# Fitting a nanobody to a bacterial SMI1/KNR4 family protein

A surface that mixes charged and oily groups poses an awkward chemical problem. Covering the oily groups is favorable, but stripping water from the charges beside them is costly unless they find new partners. The site on this bacterial SMI1/KNR4 family protein is such a surface: a helix bearing glutamates, lysine and aliphatic side chains, next to a short strand and nearby loops.

Target sequence: MNYLEFIEKAVTQDKRNVFSNYDGALDFVPNDLKAFYKKYNPSDVEINSVRFSPAEKLAAIQEEYSYLNAQFIFATCNGDPIFLHDGLVYTAPHGVNNPKWELLAKDINTYFSSLVVKSFS

Starting nanobody: QVQLVESGGGVVQAGGSLRLSCAASGSDSIILLMAWYRQAPGNVRRLVAAIAKRIPYINYEDSVRGRFTISRDNAENTVSLQMNSLKPEDTAIYYCNVQFFRISNGPYGESWGQGTQVTVSS

Predicted structure:
């Protein structure tokens, strides 16, 4: 995936969206997202109501949603976590015991592409 | 840092046409978005048109839609604004703008041109 298309989409939607380099530990981040976070850490990014967790808060968001037993949470939409599990991208309603997982995309690249193609307004 | 060189401004009669051009240079930069803004006397600087490099995104201010066309030459890192059916209210200083990443050690950046005057006489 060329993440530059995603970054362009974010900036065109709101110029206040901010990406930055990250030099901290990323060992716990799945390989699917590790290069993205290293080069293009979404320091303050929301696109289509999806708020991305900055690298600095990734460990904390795993704890916040630990009840899901999901492999890796990286964003929220209106409080609902968006997460990677066995290479697939899911969401689930927040605040519910044993919530039903909804499949959003077959892989992380497809998910990012879906955010690029969605129209504004 | 991205340097911008603007050209093509001038004086034209109402109903006429002008073409603005802006060439971006800077070897340590990944350009994301190029745009034209304008500022009329006594007003704030406002977006006229914007174009993205990699996605099919073009945006126009409502008052210029159908009259102005923004285009980009990716090989030359040049953005152009073809302005047709010009009106006196189009009189303003027009500014080129780019948004970019620096390749070697930079967060997100923004650069502005020096501005070029467009004057439309009635």
């Amino acid at each position: 995936m060329n993440y530059l298309e995603f970054i362009e989409k974010a900036v065109t939607q709101d110029k206040r969206n901010v990406f930055s380099n990250y030099d901290g530990a990323l060992d716990f981040v799945p390989n699917d997202l590790k290069a993205f976070y290293k080069k293009y850490n979404p320091s303050d990014v929301e696109i289509n109501s999806v708020r991305f967790s900055p690298a600095e808060k990734l460990a904390a968001i795993q704890e916040e949603y630990s009840y899901l037993n999901a492999q890796f949470i990286f964003a929220t939409c209106n409080g609902d976590p968006i997460f990677l599990h066995d290479g697939l991208v899911y969401t689930a309603p927040h605040g519910v015991n044993n919530p039903k997982w909804e499949l959003l995309a077959k892989d992380i690249n497809t998910y990012f592409s879906s955010l690029v193609v969605k129209s504004f307004s | 840092q991205v340097q911008l060189v603007e050209s093509g401004g001038g004086v034209v009669q109402a109903g006429g046409s002008l073409r603005l051009s802006c060439a971006a240079s800077g070897s340590d930069s990944i350009i994301l978005l190029m745009a034209w803004y304008r500022q009329a006397p006594g007003n704030v600087r406002r977006l006229v048109a914007a174009i993205a490099k990699r996605i099919p995104y073009i945006n126009y201010e409502d008052s210029v839609r159908g009259r102005f066309t923004i285009s980009r030459d990716n090989a030359e890192n040049t953005v152009s604004l073809q302005m047709n059916s010009l009106k006196p209210e189009d009189t303003a200083i027009y500014y080129c703008n780019v948004q970019f990443f620096r390749i070697s050690n930079g967060p997100y950046g923004e650069s502005w041109g020096q501005g070029t005057q467009v004057t439309v006489s009635s």

All structures and outcomes here are computed predictions, and none has been tested at the bench. Residues are numbered sequentially along each chain, without an antibody numbering scheme. Each mutant is made from the incumbent, the best design so far, and compared with it. Substitutions are always in the binder, whose three binding loops are CDR1, CDR2 and CDR3.

## The binding loops and the target helix

The first mutant changes arginine 54 to tyrosine in CDR2. The starting design has no reliable placement on the target, so Arg54 has no contacts to describe. For binding to the target, the substitution is predicted to be detrimental. The mutant also lacks a reliable placement, leaving no structural explanation for the cost of trading a positive charge for an aromatic ring.

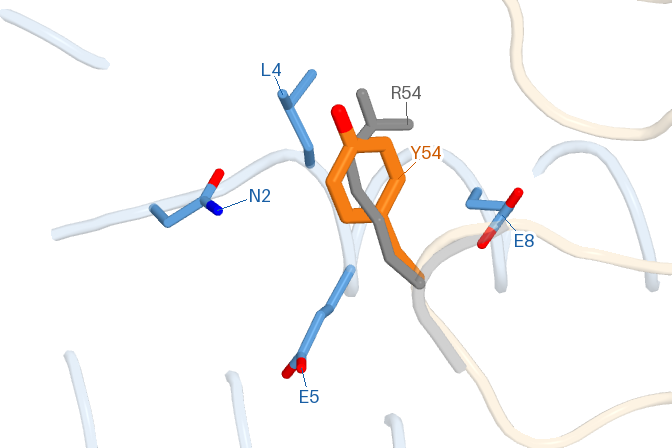
Arginine 54 to tyrosine, with the old side chain in gray, the new one in orange, and target Asn2, Leu4, Glu5 and Glu8 in blue. Each close-up shows one of several predicted models, with close polar atoms joined by dashes; some don't hold up in repeat predictions, and the text doesn't count them.

The next mutant combines leucine 32 to asparagine and leucine 33 to tyrosine in CDR1, isoleucine 55 to leucine in CDR2, and tyrosine 108 to glutamine in CDR3. None of the old residues has a defined partner. In the model, the set renders the binder less sticky toward the target. No dependable complex emerges, and the four effects cannot be separated.

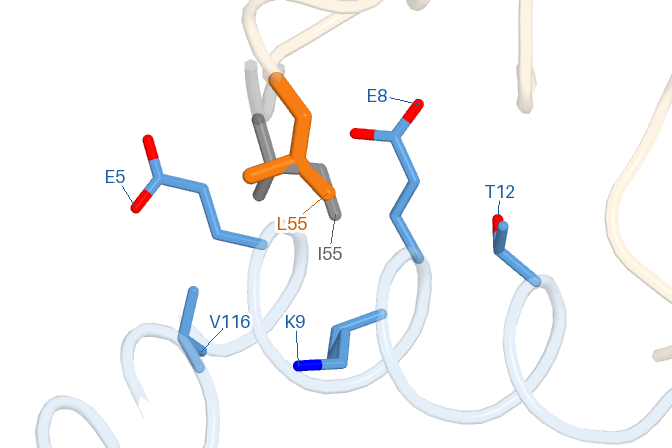
Isoleucine 55 to leucine, with target Glu5, Glu8, Lys9, Thr12 and Val116.

Still on the unplaced starting design, arginine 54 to serine is paired with tyrosine 57 to phenylalanine, removing a charge and a hydroxyl from CDR2. The pair appears detrimental to predicted binding, and the placement stays uncertain. Both mutants lacking Arg54 fare worse, which suggests that the arginine is useful.

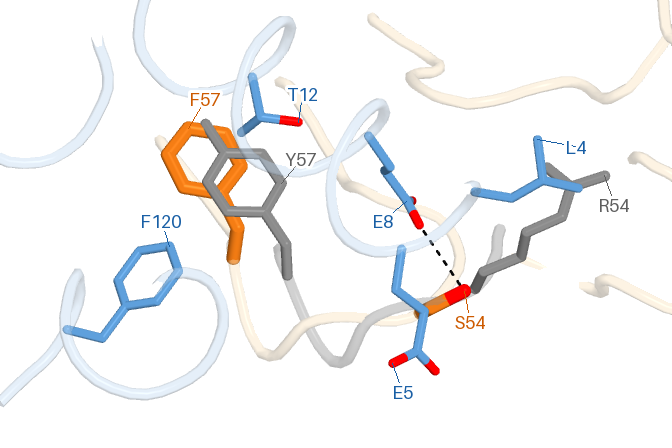
Arginine 54 to serine and tyrosine 57 to phenylalanine, with target Leu4, Glu5, Glu8, Thr12 and Phe120.

Another mutant takes leucine 32 to isoleucine and leucine 33 to alanine in CDR1, with isoleucine 103 to glutamate and proline 107 to glycine in CDR3. The old contacts are again undefined. By the calculation, the combination appears to boost binding, and it becomes the incumbent.

The nanobody now has a definite position. Its Ile32 rests against target Ile7, Glu8 and Val11, and its Ala33 against target Thr12, while Glu103 and Gly107 in CDR3 find no lasting partner. A smaller residue at 33 may let the helix approach, and losing proline may free CDR3, but the credit belongs to the whole set.

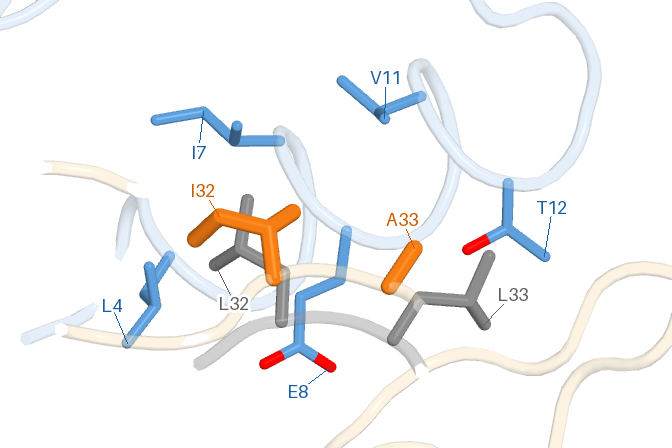
Leucine 32 to isoleucine and leucine 33 to alanine, with target Leu4, Ile7, Glu8, Val11 and Thr12.

Next come isoleucine 31 to threonine in CDR1 and lysine 53 to asparagine in CDR2. Both old residues only graze target Glu8. The predicted consequence for complex formation is a gain, and both are carried forward. Binder Thr31 remains marginal, whereas Asn53 hydrogen bonds to target Glu8 through its backbone. Since the asparagine side chain does not make this bond, the benefit may lie in how the loop sits.

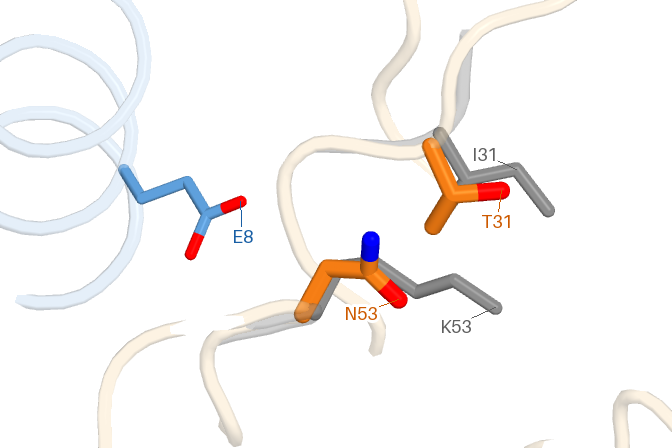
Lysine 53 to asparagine and isoleucine 31 to threonine, with target Glu8.

## CDR3, the target strand and their surroundings

Tyrosine 108 to valine alters a CDR3 residue that brushes target Val11, Lys15, Asn17 and Phe19. For binding, this substitution is computed to be beneficial, and it joins the incumbent.

Val108 packs against target Phe19 and forms a hydrogen bond with it, backbone to backbone. Binder Gly107 bonds in the same way to target Lys39, which also gains a bond from the backbone of binder Glu103. At the helix, binder Ala52 meets target Glu8, while binder Ile32 leaves target Ile7. Valine favors an extended backbone, and its compact side chain probably lets CDR3 lie close enough to pair with the target's main chain.

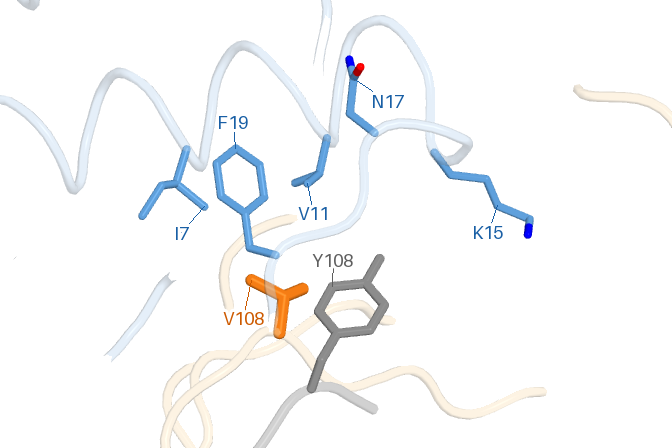
Tyrosine 108 to valine, with target Ile7, Val11, Lys15, Asn17 and Phe19.

The following mutant carries isoleucine 51 to leucine and asparagine 59 to alanine in CDR2, plus glycine 107 to lysine and glutamate 110 to glutamine in CDR3. Beforehand, Ile51 skims target Thr12, Asn59 and Gly107 bond to the backbones of target Gln13 and Lys39 respectively, and Glu110 forms a salt bridge with target Lys15.

The modelled binder becomes far less sticky and can no longer be placed reliably. Removing a hydrogen-bonding amide, neutralizing a salt bridge and putting a lysine near target Lys39 could each contribute.

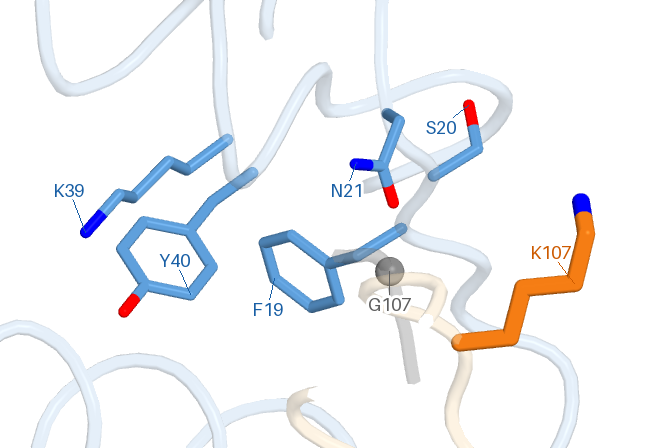
Glycine 107 to lysine, with target Phe19, Ser20, Asn21, Lys39 and Tyr40.

Phenylalanine 101 to valine changes a CDR3 residue that lies against target Leu4, Ile7 and Tyr40. It appears highly detrimental to predicted binding, and this single substitution leaves the complex without a dependable arrangement. Valine is hydrophobic too, but it is probably too short to span the patch that the ring covers.

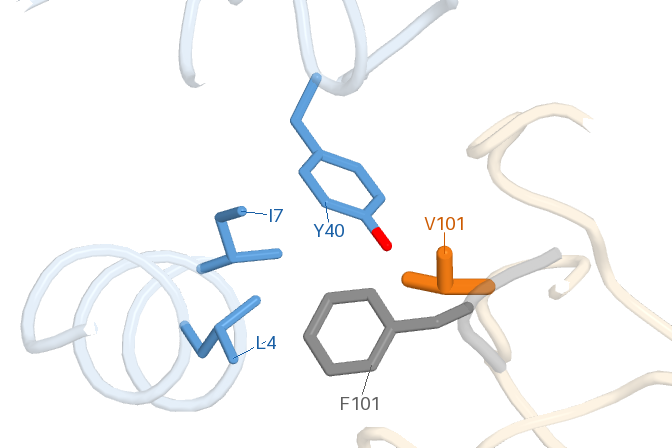
Phenylalanine 101 to valine, with the mutant laid onto the earlier design's pose beside target Leu4, Ile7 and Tyr40.

## Contacts across the three loops

One mutant combines isoleucine 32 to leucine, asparagine 53 to isoleucine, glycine 106 to proline and glycine 107 to alanine. In the incumbent, Ile32 touches target Glu8 and Val11, and Asn53 bonds to that same glutamate. Gly106 lightly meets target Asn21, Lys39 and Tyr40, and Gly107 bonds to target Lys39. According to the prediction, the set appears to compromise binding.

Leu32 trades target Val11 for Ile7, Ile53 keeps the backbone bond, Pro106 presses closer to its neighbors, and Ala107 meets target Ser20. However, binder positions 103 and 107 lose their bonds to target Lys39, and binder Ile55 loses its hold on target Glu8. The added packing seems a poor exchange for those hydrogen bonds.

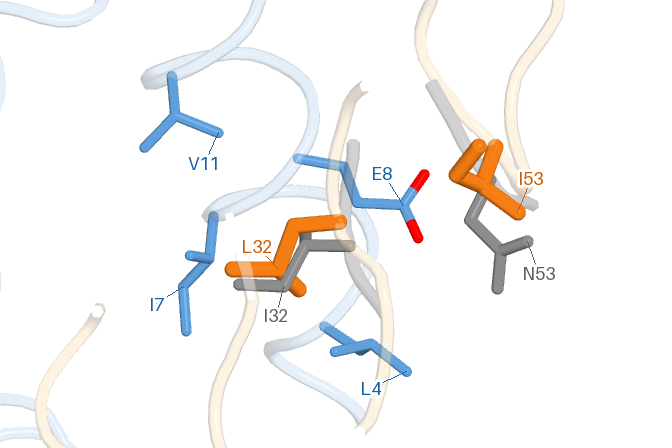
Isoleucine 32 to leucine and asparagine 53 to isoleucine, with target Leu4, Ile7, Glu8 and Val11.

In CDR3, glutamine 99 to alanine accompanies glutamate 110 to aspartate. Gln99 rests on target Val11, and Glu110 both lies along target Lys15 and pairs with its charge. The computed result for complex formation is a gain, making this the incumbent. Ala99 hardly reaches the valine, and Asp110 keeps the salt bridge without the packing. Reduced contact does not explain the improvement, although shorter side chains may give up less freedom on binding.

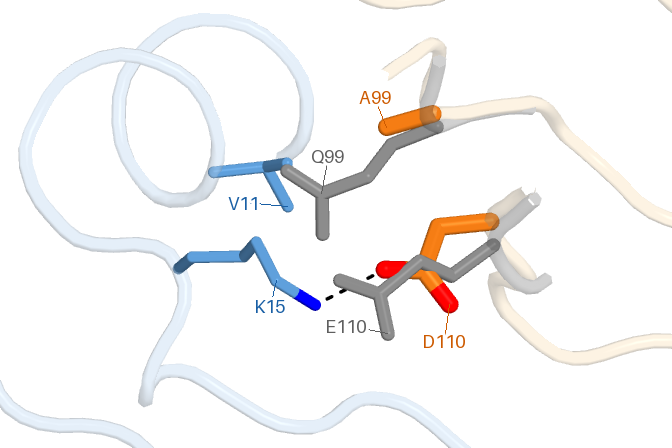
Glutamate 110 to aspartate and glutamine 99 to alanine, with target Val11 and Lys15.

Serine 104 to aspartate adds a charge at a CDR3 position with no persistent target contact. For predicted binding, it is essentially neutral, and the incumbent stays. Asp104 finds no partner either, which probably explains the indifference. Binder Arg54 stops packing against target Glu8, at no evident cost.

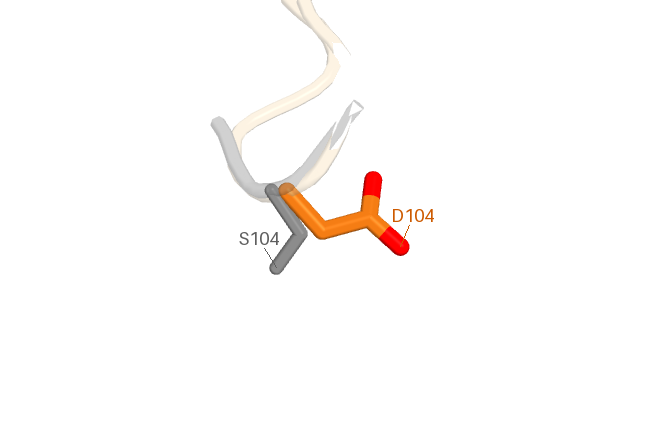
Serine 104 to aspartate, with no target residue near enough to draw.

In CDR2, asparagine 53 to phenylalanine comes with tyrosine 57 to arginine. The Asn53 backbone bonds to target Glu8, while Tyr57 covers target Lys9, Thr12 and Gln13. The pair is expected to leave the binder much less sticky. Phe53 preserves the backbone bond. Arg57 touches target Lys9, Thr12 and Phe120, bringing its positive charge close to the lysine's. Repulsion is a plausible cause, though the bulk of Phe53 may share the blame.

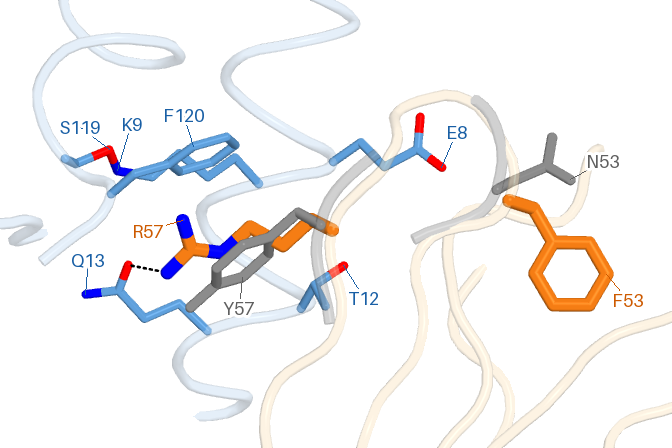
Tyrosine 57 to arginine and asparagine 53 to phenylalanine, with target Glu8, Lys9, Thr12, Gln13, Ser119 and Phe120.

## CDR1 and the glycines of CDR3

Serine 29 to phenylalanine in CDR1 and glycine 109 to arginine in CDR3 enlarge two residues that have no stable target partner. Together they appear detrimental to modelled binding. Neither new side chain engages the target. Elsewhere, binder Asn59 gains a bond to the backbone of target Thr12, and binder Phe101 loses target Ile7, so the harm may be indirect, through loop shape.

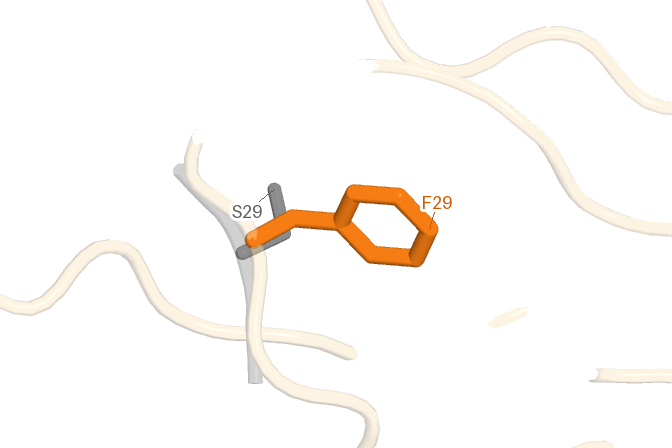
Serine 29 to phenylalanine, with no target residue near enough to draw.

Serine 29 to phenylalanine is then paired with isoleucine 32 to leucine. Ser29 has no steady partner, whereas Ile32 sits against target Glu8 and Val11. In the calculation, this pair appears to compromise binding severely. Phe29 remains unengaged, Leu32 keeps only the glutamate contact, the nanobody shifts, and its Phe101 again loses target Ile7. Both mutants that restore Leu32 lose its position's contact with target Val11, suggesting that isoleucine's branching fits better, although neither isolates that substitution.

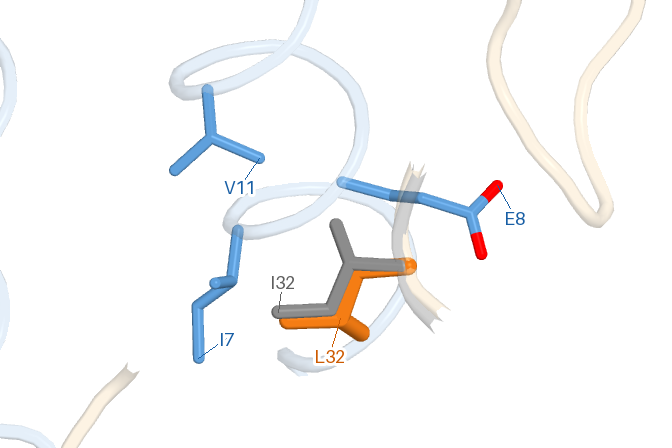
Isoleucine 32 to leucine, with target Ile7, Glu8 and Val11.

The next mutant joins alanine 33 to proline with glycine 106 to glutamate. Ala33 lies against target Thr12, and Gly106 grazes target Asn21 and Lys39. The predicted effect on complex formation is a large loss. Pro33 touches target Glu8, Val11 and Thr12, and Glu106 meets target Asn21. Yet binder Ile32 loses target Val11, and binder Ile55 loses both its packing and its bond with target Glu8. The larger residues may gain their contacts by displacing more valuable ones.

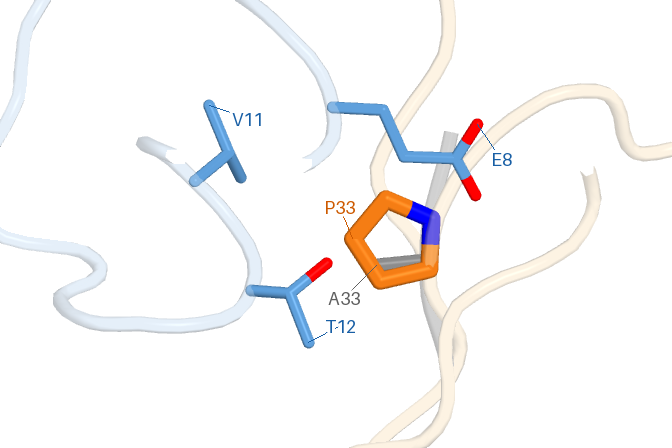
Alanine 33 to proline, with target Glu8, Val11 and Thr12.

## Around target Lys39 and Glu8

Glycine 107 to threonine places a side chain where the binder's backbone pairs with that of target Lys39. For binding, this is predicted to be strongly detrimental. Thr107 lacks that bond and only brushes target Phe19 and Ser20. Binder Val108 loses its bond to target Phe19, and binder Ala33 and Ala52 lose packing against the helix.

New contacts from binder Ile30, Asn59 and Gly106 to target Leu4, Thr12 and Asn21, respectively, do not compensate. Glycine probably permits a close approach or backbone shape that other residues resist, consistent with the poorer designs carrying proline, lysine or alanine here.

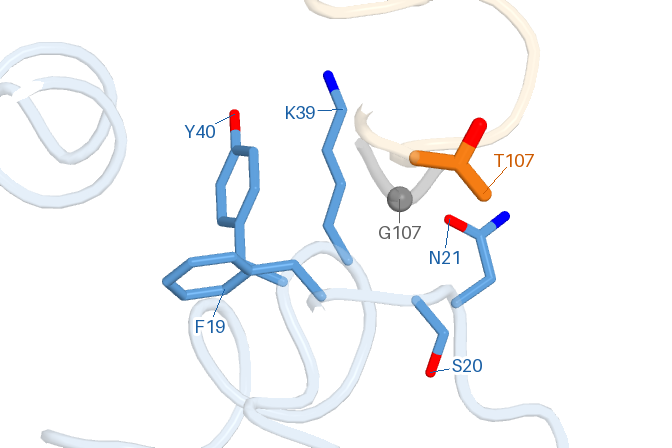
Glycine 107 to threonine, with target Phe19, Ser20, Asn21, Lys39 and Tyr40.

Isoleucine 55 to asparagine changes a CDR2 residue that nestles among target Glu5, Glu8 and Lys9 and bonds to Glu8 through its backbone. It appears very detrimental to computed binding. Asn55 makes a hydrogen bond to target Glu8, but the packing and the original backbone bond disappear. Glutamate and lysine have hydrocarbon stems beneath their charged tips, and an aliphatic side chain likely covers these better than a short amide does.

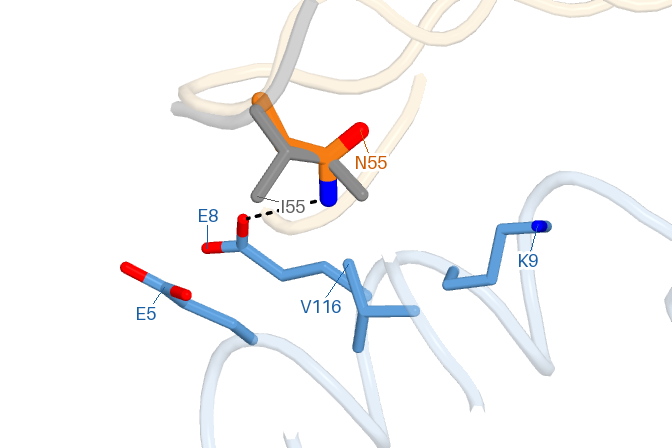
Isoleucine 55 to asparagine, with target Glu5, Glu8, Lys9 and Val116.

## The whole interface

The best design overall is the incumbent established by glutamine 99 to alanine and glutamate 110 to aspartate. It also inherits Thr31, Ile32, Ala33, Asn53, Glu103, Gly107 and Val108. It is predicted to bind far better than the starting nanobody, through a confidently modelled interface.

Final nanobody: QVQLVESGGGVVQAGGSLRLSCAASGSDSITIAMAWYRQAPGNVRRLVAAIANRIPYINYEDSVRGRFTISRDNAENTVSLQMNSLKPEDTAIYYCNVAFFRESNGGVGDSWGQGTQVTVSS

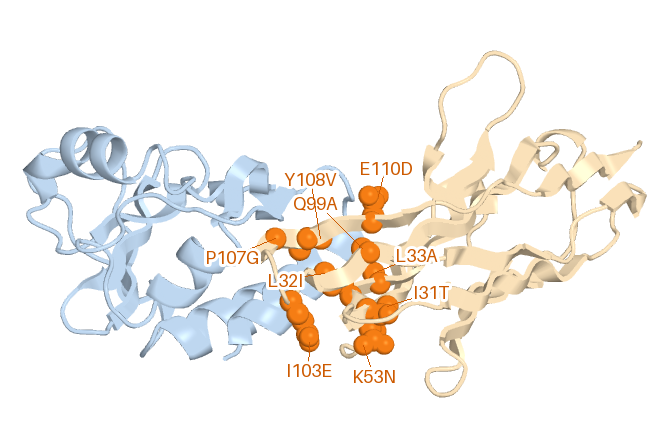
The final complex, with the target in pale blue, the binder in pale orange, and side chains that differ from the start as orange spheres.

Along the target helix, the predictions favor closely fitted nonpolar side chains: binder Ile32 against target Glu8 and Val11, small alanines at binder positions 33, 50 and 52 against target Thr12, and binder Ile55 and Tyr57 over the stems of the helix's polar residues. Binder Phe101 supplies a broad ring for target Leu4, Ile7 and Tyr40.

They also favor specific partners for polar groups. Target Glu8 takes backbone hydrogen bonds from binder residues 53 to 55 and a salt bridge from Arg54. Target Lys15 pairs with binder Asp110 and lies against framework Tyr37 and Trp112, while binder Asn59 bonds to the backbone of target Gln13. In CDR3, glycine at 107 and a compact valine at 108 pair with the main chain of target Lys39 and Phe19.

The predictions most clearly disfavor a side chain at binder position 107, a small residue at 101 and a polar one at 55. Combined substitutions also argue against leucine at 32, bulk at 33 and positive charge at 57. On this target, they favor preserving backbone hydrogen bonds and well-fitted packing over simply adding contacts.